Replacements in a minibinder against a Sutterellaceae esterase

The target is an esterase from Sutterellaceae, possibly a single domain of it.

Target sequence: MVLMYLHGFRSSPDSNKGQVMREALGEKFTFLAPDLNASPLAVQKILLETVKDINPSQLCLAGSSLGGFYATWLAEKIGCRAILFNPATEPWCVINDYLGVQPIANTGRTIEVKPEFADQVKSMHCETIHPERYLVFLSTADEVLDWHKAQKKYCACRQILLPANTHEITDFEQCLSEIEHFAAAN

Starting binder: MPHPDVRYTPRLERDAQGRPHLVNINRSKRTGELIVITRVEAAALTPDDRAYLAETYEENARRSR

The predicted pose of the binder on its target:
């Protein structure tokens, strides 16, 4: 069983969510966390290469924010399960607000957001999804994304609302038992 | 965007302490199989979020009939 973390925009594999899941679940699952600080087309290649030899029935994705958008794309592409944390639903609508050089949190590195990224990420949009593949965590006080958009997109999926929680999901360890249960193909 | 093959059923349920929860039950229209039960304690939500979820669960039920 493989658990693969997809970090969000300007984040990294070593984000708090990545560190918590690796520490708590890395002995039960083969834990993967590719670096997705690249163009959306490069992310497609990275994701497909990372999972090319993994049976989708043995794979669960865990995507945060923009990583949740990518996790949905990959889950629809190959038929694996995905856990989503405050997923972005239409990132092409906002990505041009970040054009230029952007810092990658806590790494000292940068990513350059280019004008072509909006169309590239839009091309990965899944209008129709297979709702049984997803477990979706939604913070009702998300200050970055409007949680109502994800609530509507994923309304047929398993949803766990985190009342008054924020985009980063404070006390993320509270999610670990549901993550483990869903990822274990129960 | 309610899924066309899913029946949505809103409920108001009480836990062991008598606290009300907003609940939505999703079943396959084709098989009747339970897909998922979503629940959240009503008191943990702001009044606006409570109203939003109650209205959204009811709208999904109407659109999926």
């Amino acid at each position: 069983m493989v658990l693969m973390y997809l970090h969000g925009f300007r984040s990294s594999p070593d984000s708090n969510k990545g560190q918590v899941m690796r520490e708590a679940l890395g002995e039960k699952f083969t834990f993967l966390a590719p670096d997705l600080n690249a163009s959306p087309l490069a992310v497609q290649k990275i994701l497909l290469e990372t999972v090319k030899d993994i049976n989708p029935s043995q794979l669960c994705l865990a995507g945060s924010s923009l990583g949740g958008f990518y996790a949905t794309w990959l889950a629809e592409k190959i038929g694996c399960r995905a856990i989503l944390f405050n997923p972005a639903t239409e990132p092409w609508c906002v990505i041009n607000d970040y054009l230029g050089v952007q810092p990658i949190a806590n790494t000292g590195r940068t990513i350059e957001v280019k004008p072509e990224f909006a169309d590239q990420v839009k091309s990965m949009h899944c209008e129709t999804i297979h709702p049984e593949r997803y477990l979706v965590f939604l913070s009702t006080a998300d200050e970055v994304l409007d949680w109502h958009k994800a609530q509507k997109k994923y309304c047929a999926c398993r949803q766990i609302l985190l009342p008054a929680n924020t985009h980063e999901i404070t006390d993320f360890e509270q999610c670990l038992s549901e993550i483990e249960h869903f990822a274990a193909a129960n | 965007m309610p899924h066309p093959d899913v029946r949505y059923t809103p409920r108001l349920e009480r836990d062991a302490q008598g606290r009300p929860h907003l609940v939505n039950i999703n079943r396959s229209k084709r098989t009747g199989e339970l897909i998922v039960i979503t629940r959240v304690e009503a008191a943990a939500l702001t009044p606006d979020d409570r109203a939003y979820l109650a209205e959204t669960y009811e709208e999904n039920a109407r659109r999926s009939r």

All structures and effects on binding described here are a model's computed estimates, and none has been measured.

1. The first replacement is Tyr52Met, in the binder's helix. Tyr52 lies against the target's Trp147, His148, Gln151 and Lys152, and hydrogen bonds to Gln151. The mutant is strongly disfavored by the calculation, so the starting design remains the parent. The model can no longer place the binder reliably. Methionine is hydrophobic but has neither a flat ring nor a hydroxyl, and this patch of target helix probably needs one or both.

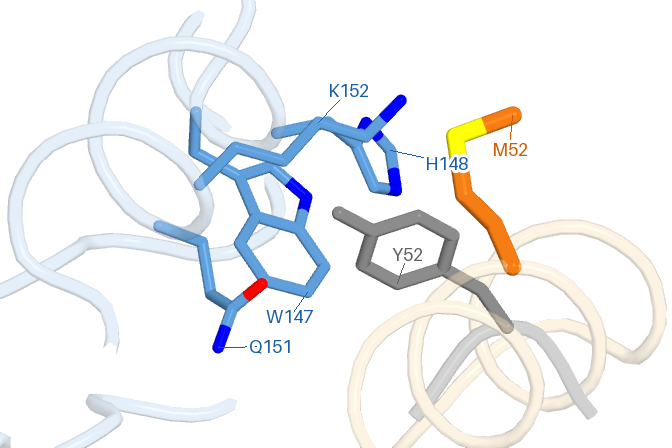
Tyr52Met, with the old side chain in gray, the new one in orange and the target's Trp147, His148, Gln151 and Lys152 in blue. Throughout, dashed lines are the polar contacts of just the one model drawn; the description keeps to bonds found in a majority of the models.

2. Asn26, on the binder's second strand, hydrogen bonds to the target backbone at Cys155 and Ala156. Asn26Arg is predicted to improve binding, and this mutant becomes the parent. Arginine keeps only the bond to Ala156, but the binder's third strand rearranges its contacts. Ile37 gains a backbone-to-backbone hydrogen bond with target Gln159, Ile35 takes over from Val36 against target Arg158, and Thr38 shifts from target Gln159 to Leu161. The gain may owe more to this strand pairing than to the arginine's own contact.

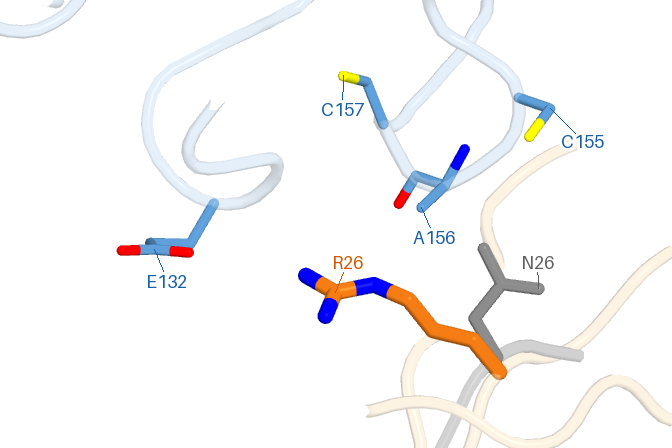
Asn26Arg beside the target's Glu132, Cys155, Ala156 and Cys157.

3. Next comes Ile37Arg, on the binder's third strand. Besides its backbone bond to target Gln159, Ile37 rests on the target's Cys157 and Arg158. The predicted effect is strongly negative, and the parent stays. No dependable arrangement of the complex emerges. Losing a branched hydrophobic side chain that suits a strand is a likely cause, and a positive charge near target Arg158 could add to the cost.

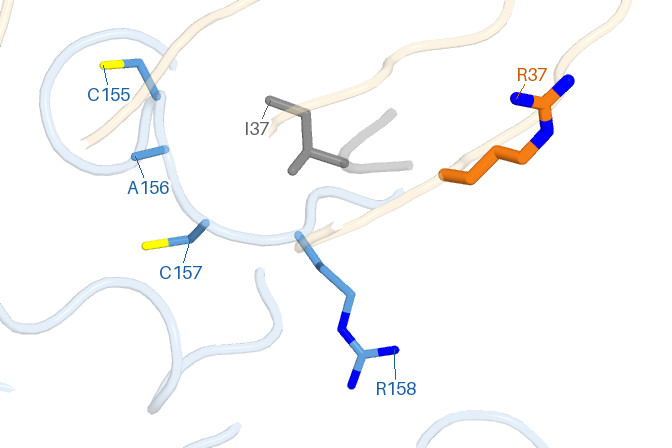
Ile37Arg, superposed on the parent's pose, with the target's Cys155, Ala156, Cys157 and Arg158.

4. His3Asn alters the binder's N-terminal loop, where the histidine leans on target Pro131. Predicted binding is essentially unchanged, and the replacement is not kept. Asn3 finds no lasting partner, and binder Tyr8 loses touch with target Cys155. Both contacts appear dispensable in this parent.

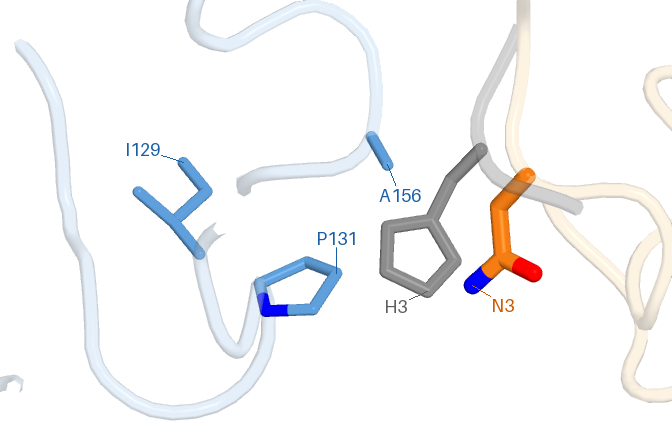
His3Asn with the target's Ile129, Pro131 and Ala156.

5. Ile35, on the binder's third strand, sits against target Arg158. Ile35Arg is predicted to impair binding severely and is set aside. The new arginine still lies on Arg158, which brings like charges together, so repulsion is the natural explanation. Elsewhere, binder Asp49 gains a hydrogen bond to target His148, while binder Tyr8 leaves target Cys155.

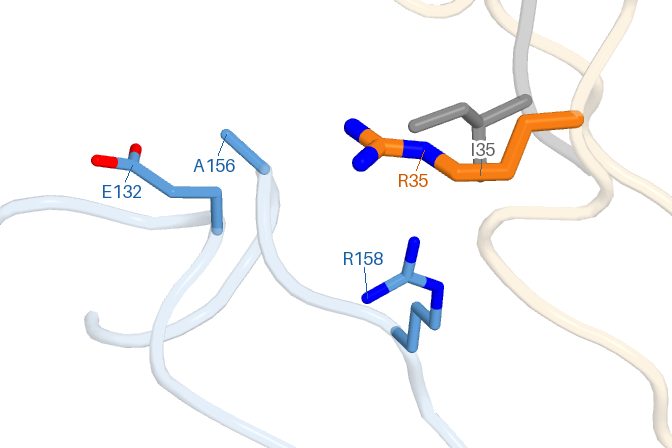
Ile35Arg with the target's Glu132, Ala156 and Arg158.

6. Back in the binder's helix, Leu53Tyr replaces a leucine nestled against the target's Trp147 and Leu161. The calculation heavily disfavors it, and the parent is retained. With the binder's position now uncertain, there are no new contacts to read. I suspect that a rigid ring with a polar tip fits poorly in the hydrophobic space that leucine fills.

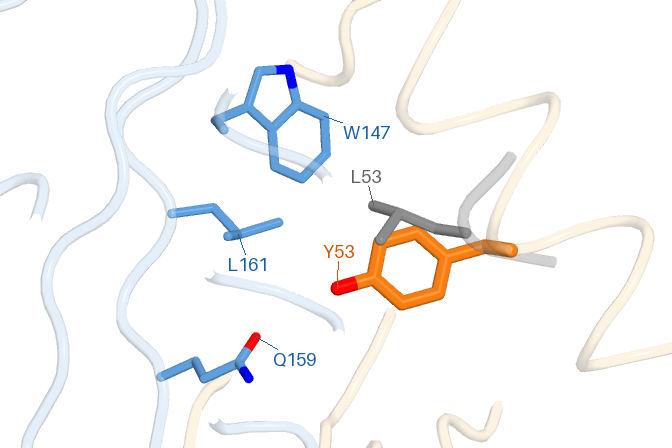
Leu53Tyr, superposed on the parent's pose, with the target's Trp147, Gln159 and Leu161.

7. Arg26Trp revisits the binder's second strand, where the arginine hydrogen bonds to the backbone of target Ala156. Here the predicted effect is large and negative, so arginine stays. Tryptophan touches Ala156 but makes no hydrogen bond to it. Since asparagine and arginine both bond to this loop, its exposed backbone seems to need a well-placed polar partner more than a bulky cover.

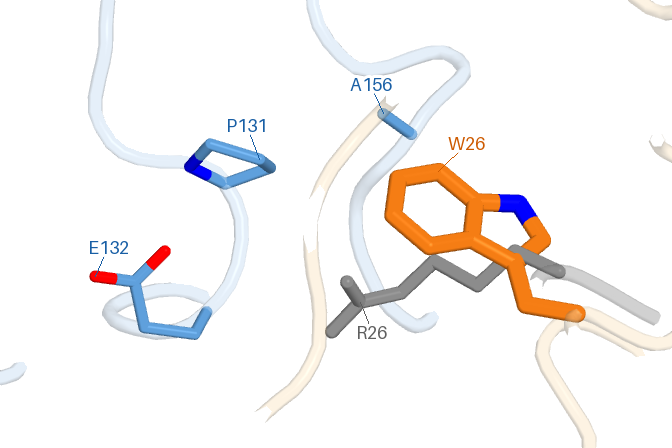
Arg26Trp with the target's Pro131, Glu132 and Ala156.

8. This mutant combines Tyr8Lys and Asp49Gly. Tyr8, on the binder's first strand, covers the target's Cys155 and Ala156, while Asp49, in the binder's helix, meets target Trp147. The pair is predicted to impair binding greatly, and neither is carried forward. The model fails to settle on a binding mode. Lysine trades an aromatic face for a flexible charged chain, and glycine removes a side chain and may loosen the helix. Either could be responsible.

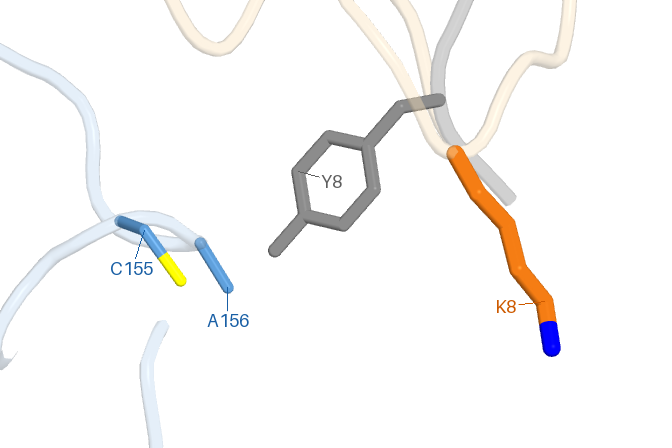
Tyr8Lys, superposed on the parent's pose, with the target's Cys155 and Ala156.

9. Met1Gln and Tyr57Leu are made together. The binder's terminal Met1 only grazes the target's Lys152 and Cys155, and its helical Tyr57 just reaches target Gln151. The mutant is sharply disfavored by the calculation, leaving the parent in place. Gln1 still brushes Cys155 and Leu57 still brushes Gln151. Such small contact changes do not explain the result, and the two replacements cannot be separated.

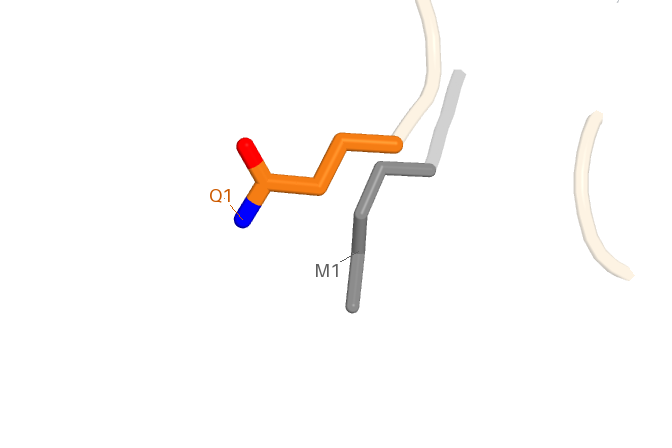
Met1Gln, with no target residue near enough to be drawn.

10. Ile37Ala shortens the binder side chain that rests on the target's Cys157 and Arg158, at the position whose backbone bonds to Gln159. The predicted effect is strongly negative, and isoleucine is kept. Ala37 has no stable contact with the target. Around it, binder Ile35 gives up target Arg158 to Val36, binder Thr38 leaves target Leu161, and binder Arg26 gains a bond to the backbone of target Cys157. As both arginine and alanine fare badly, isoleucine's hydrophobic bulk probably helps hold this strand in position.

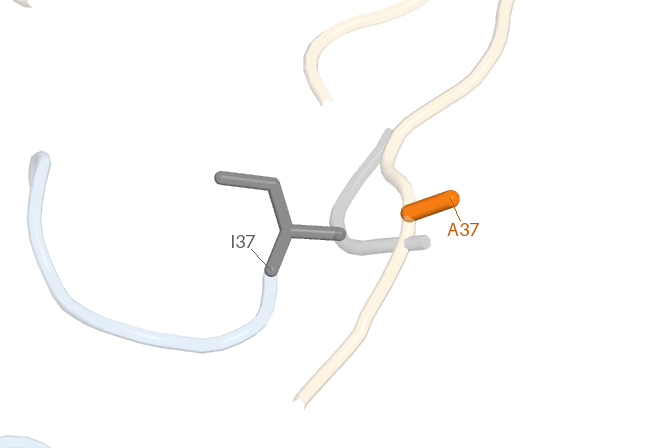
Ile37Ala, with the parent superposed on the mutant's pose and no target residue near enough to be drawn.

11. The neighboring binder residue, Val36, makes only glancing contact with target Arg158. Val36Ala is favored by the calculation and gives the new parent. Ala36 now sits properly against Arg158, and binder Val6 reaches target Ala156. Binder Arg26 switches its hydrogen bonding from the target backbone at Ala156 to that at Cys155 and Cys157. Binder Ile35 leaves Arg158, and binder Ile37 loses its backbone bond to target Gln159, so that bond is evidently not essential. The smaller side chain may let the strand settle more closely on the target.

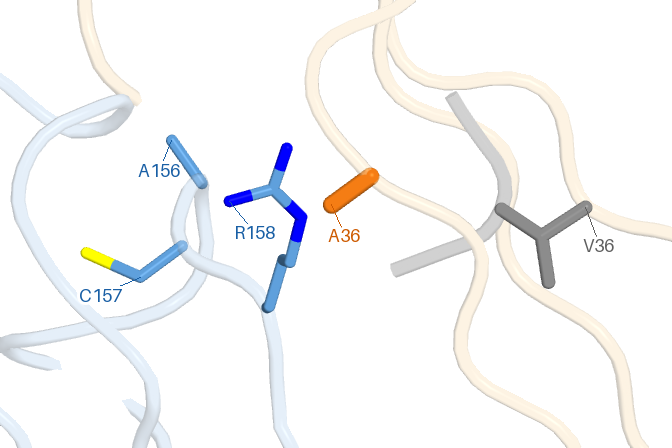
Val36Ala, with the parent superposed on the mutant's pose, beside the target's Ala156, Cys157 and Arg158.

12. Arg26Asn and Ser28Arg both lie on the binder's second strand. Arg26 touches target Ala156 and bonds to the backbone on either side of it, whereas Ser28 has no consistent partner. Together they are predicted to improve binding, and both pass into the parent. Asn26 bonds to the target backbone at Cys155 and Ala156, still touching the latter, and Arg28 forms a salt bridge with target Glu132. Binder Ile35 also comes against Glu132, and binder Ala36 against target Cys157. The charge pair is an attractive explanation, although neither replacement is tested alone in this parent.

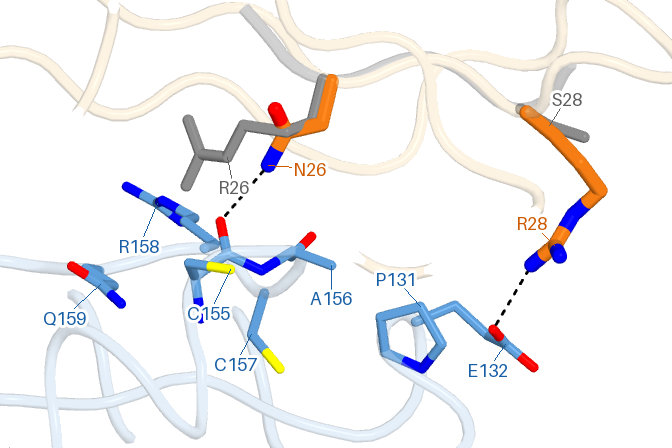
Arg26Asn and Ser28Arg with the target's Pro131, Glu132 and Cys155 through Gln159.

13. Met1Leu is paired with Ile35Val. Binder Met1 lightly touches the target's Lys152 and Cys155, and binder Ile35 now lies across the target's Pro131 and Glu132. The calculation is indifferent to this mutant, so the parent stands. Leu1 skims Cys155, Val35 retains Pro131 but not Glu132, and binder Val6 parts from target Ala156. Unless the two effects cancel, a somewhat smaller hydrophobic residue seems adequate at position 35.

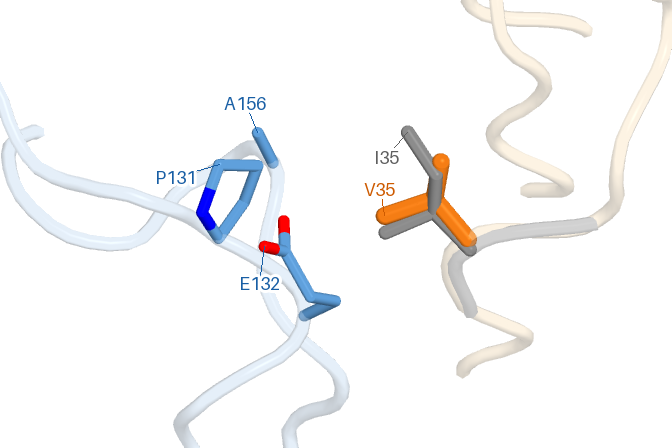
Ile35Val with the target's Pro131, Glu132 and Ala156.

14. Thr38, on the binder's third strand, lies against target Gln159 and hydrogen bonds to its backbone. Thr38Ser makes no appreciable difference to predicted binding and is not adopted. Serine preserves both interactions, though binder Leu53 loses contact with target Trp147. The hydroxyl common to both residues presumably matters more than threonine's methyl group.

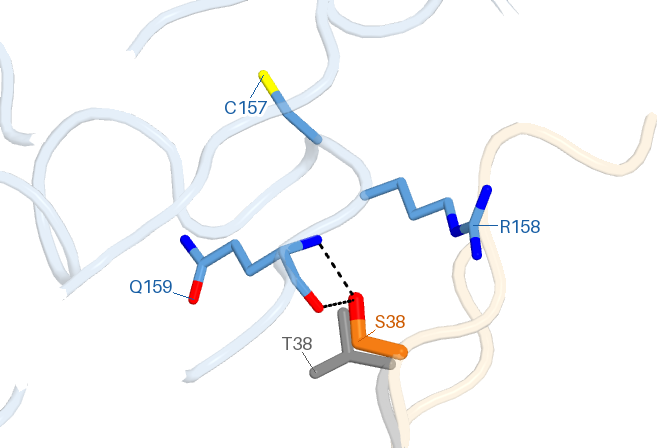
Thr38Ser with the target's Cys157, Arg158 and Gln159.

15. Asn60Lys changes a residue of the binder's helix that scarcely reaches target Cys155. It is predicted to impair binding substantially, and the parent is kept. Lys60 makes fuller contact with Cys155, but binder Ala36 loses target Cys157, and binder Thr38 loses its bond to the backbone of target Gln159. The longer side chain may push the binder away from its seat on the target strand.

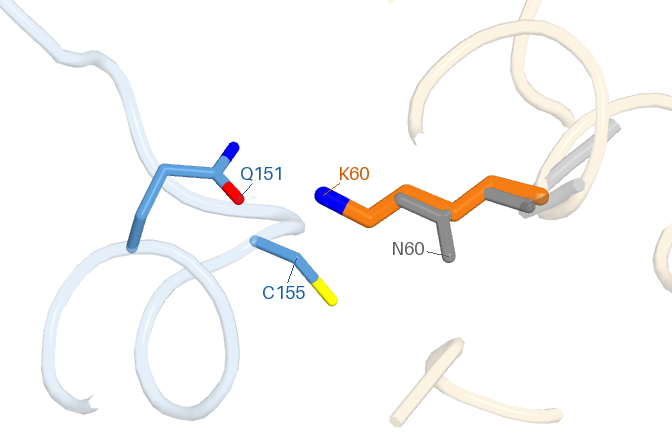
Asn60Lys with the target's Gln151 and Cys155.

The best design is mutant 12, which the calculation strongly favors over the start and models with a confident interface. With position 26 back to asparagine, it differs from the start only by Ser28Arg and Val36Ala.

Final binder: MPHPDVRYTPRLERDAQGRPHLVNINRRKRTGELIAITRVEAAALTPDDRAYLAETYEENARRSR

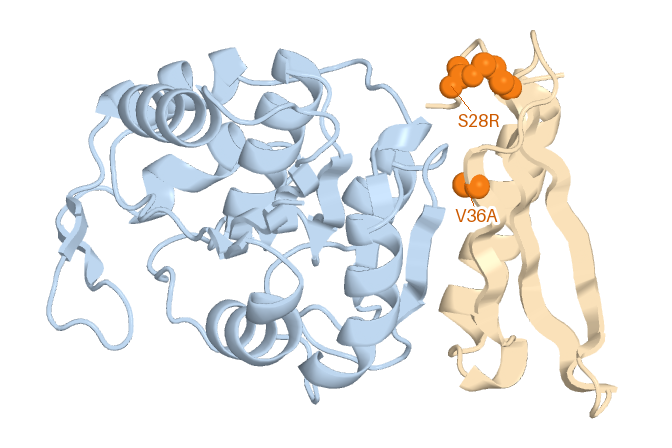
The final complex, with the target in pale blue, the binder in pale orange and the side chains that differ from the start as orange spheres.

Against the target helix bearing Trp147 and Gln151, the predictions favor tyrosine at binder position 52, offering a ring and a hydrogen bond, and leucine at 53, reaching across to target Leu161. The target's Cys155–Ala156 loop suits a hydrogen bond donor, asparagine or arginine, at binder position 26. Along target Cys157 to Gln159, the favored binder strand has a small residue at 36, isoleucine at 37 and threonine or serine at 38. Near target Pro131 and Glu132, the model prefers a branched hydrophobic residue at binder position 35 and, tested only alongside Asn26, arginine at 28. Binder Val40, Ala44 and Leu45 cover target Leu161 and Pro163 but are untested, and binder Tyr8 and Asp49 are only known to be costly to replace together.

The predictions argue against a positive charge next to target Arg158 and against alanine at binder position 37. They also disfavor methionine at 52, tyrosine at 53, tryptophan at 26 and lysine at 60.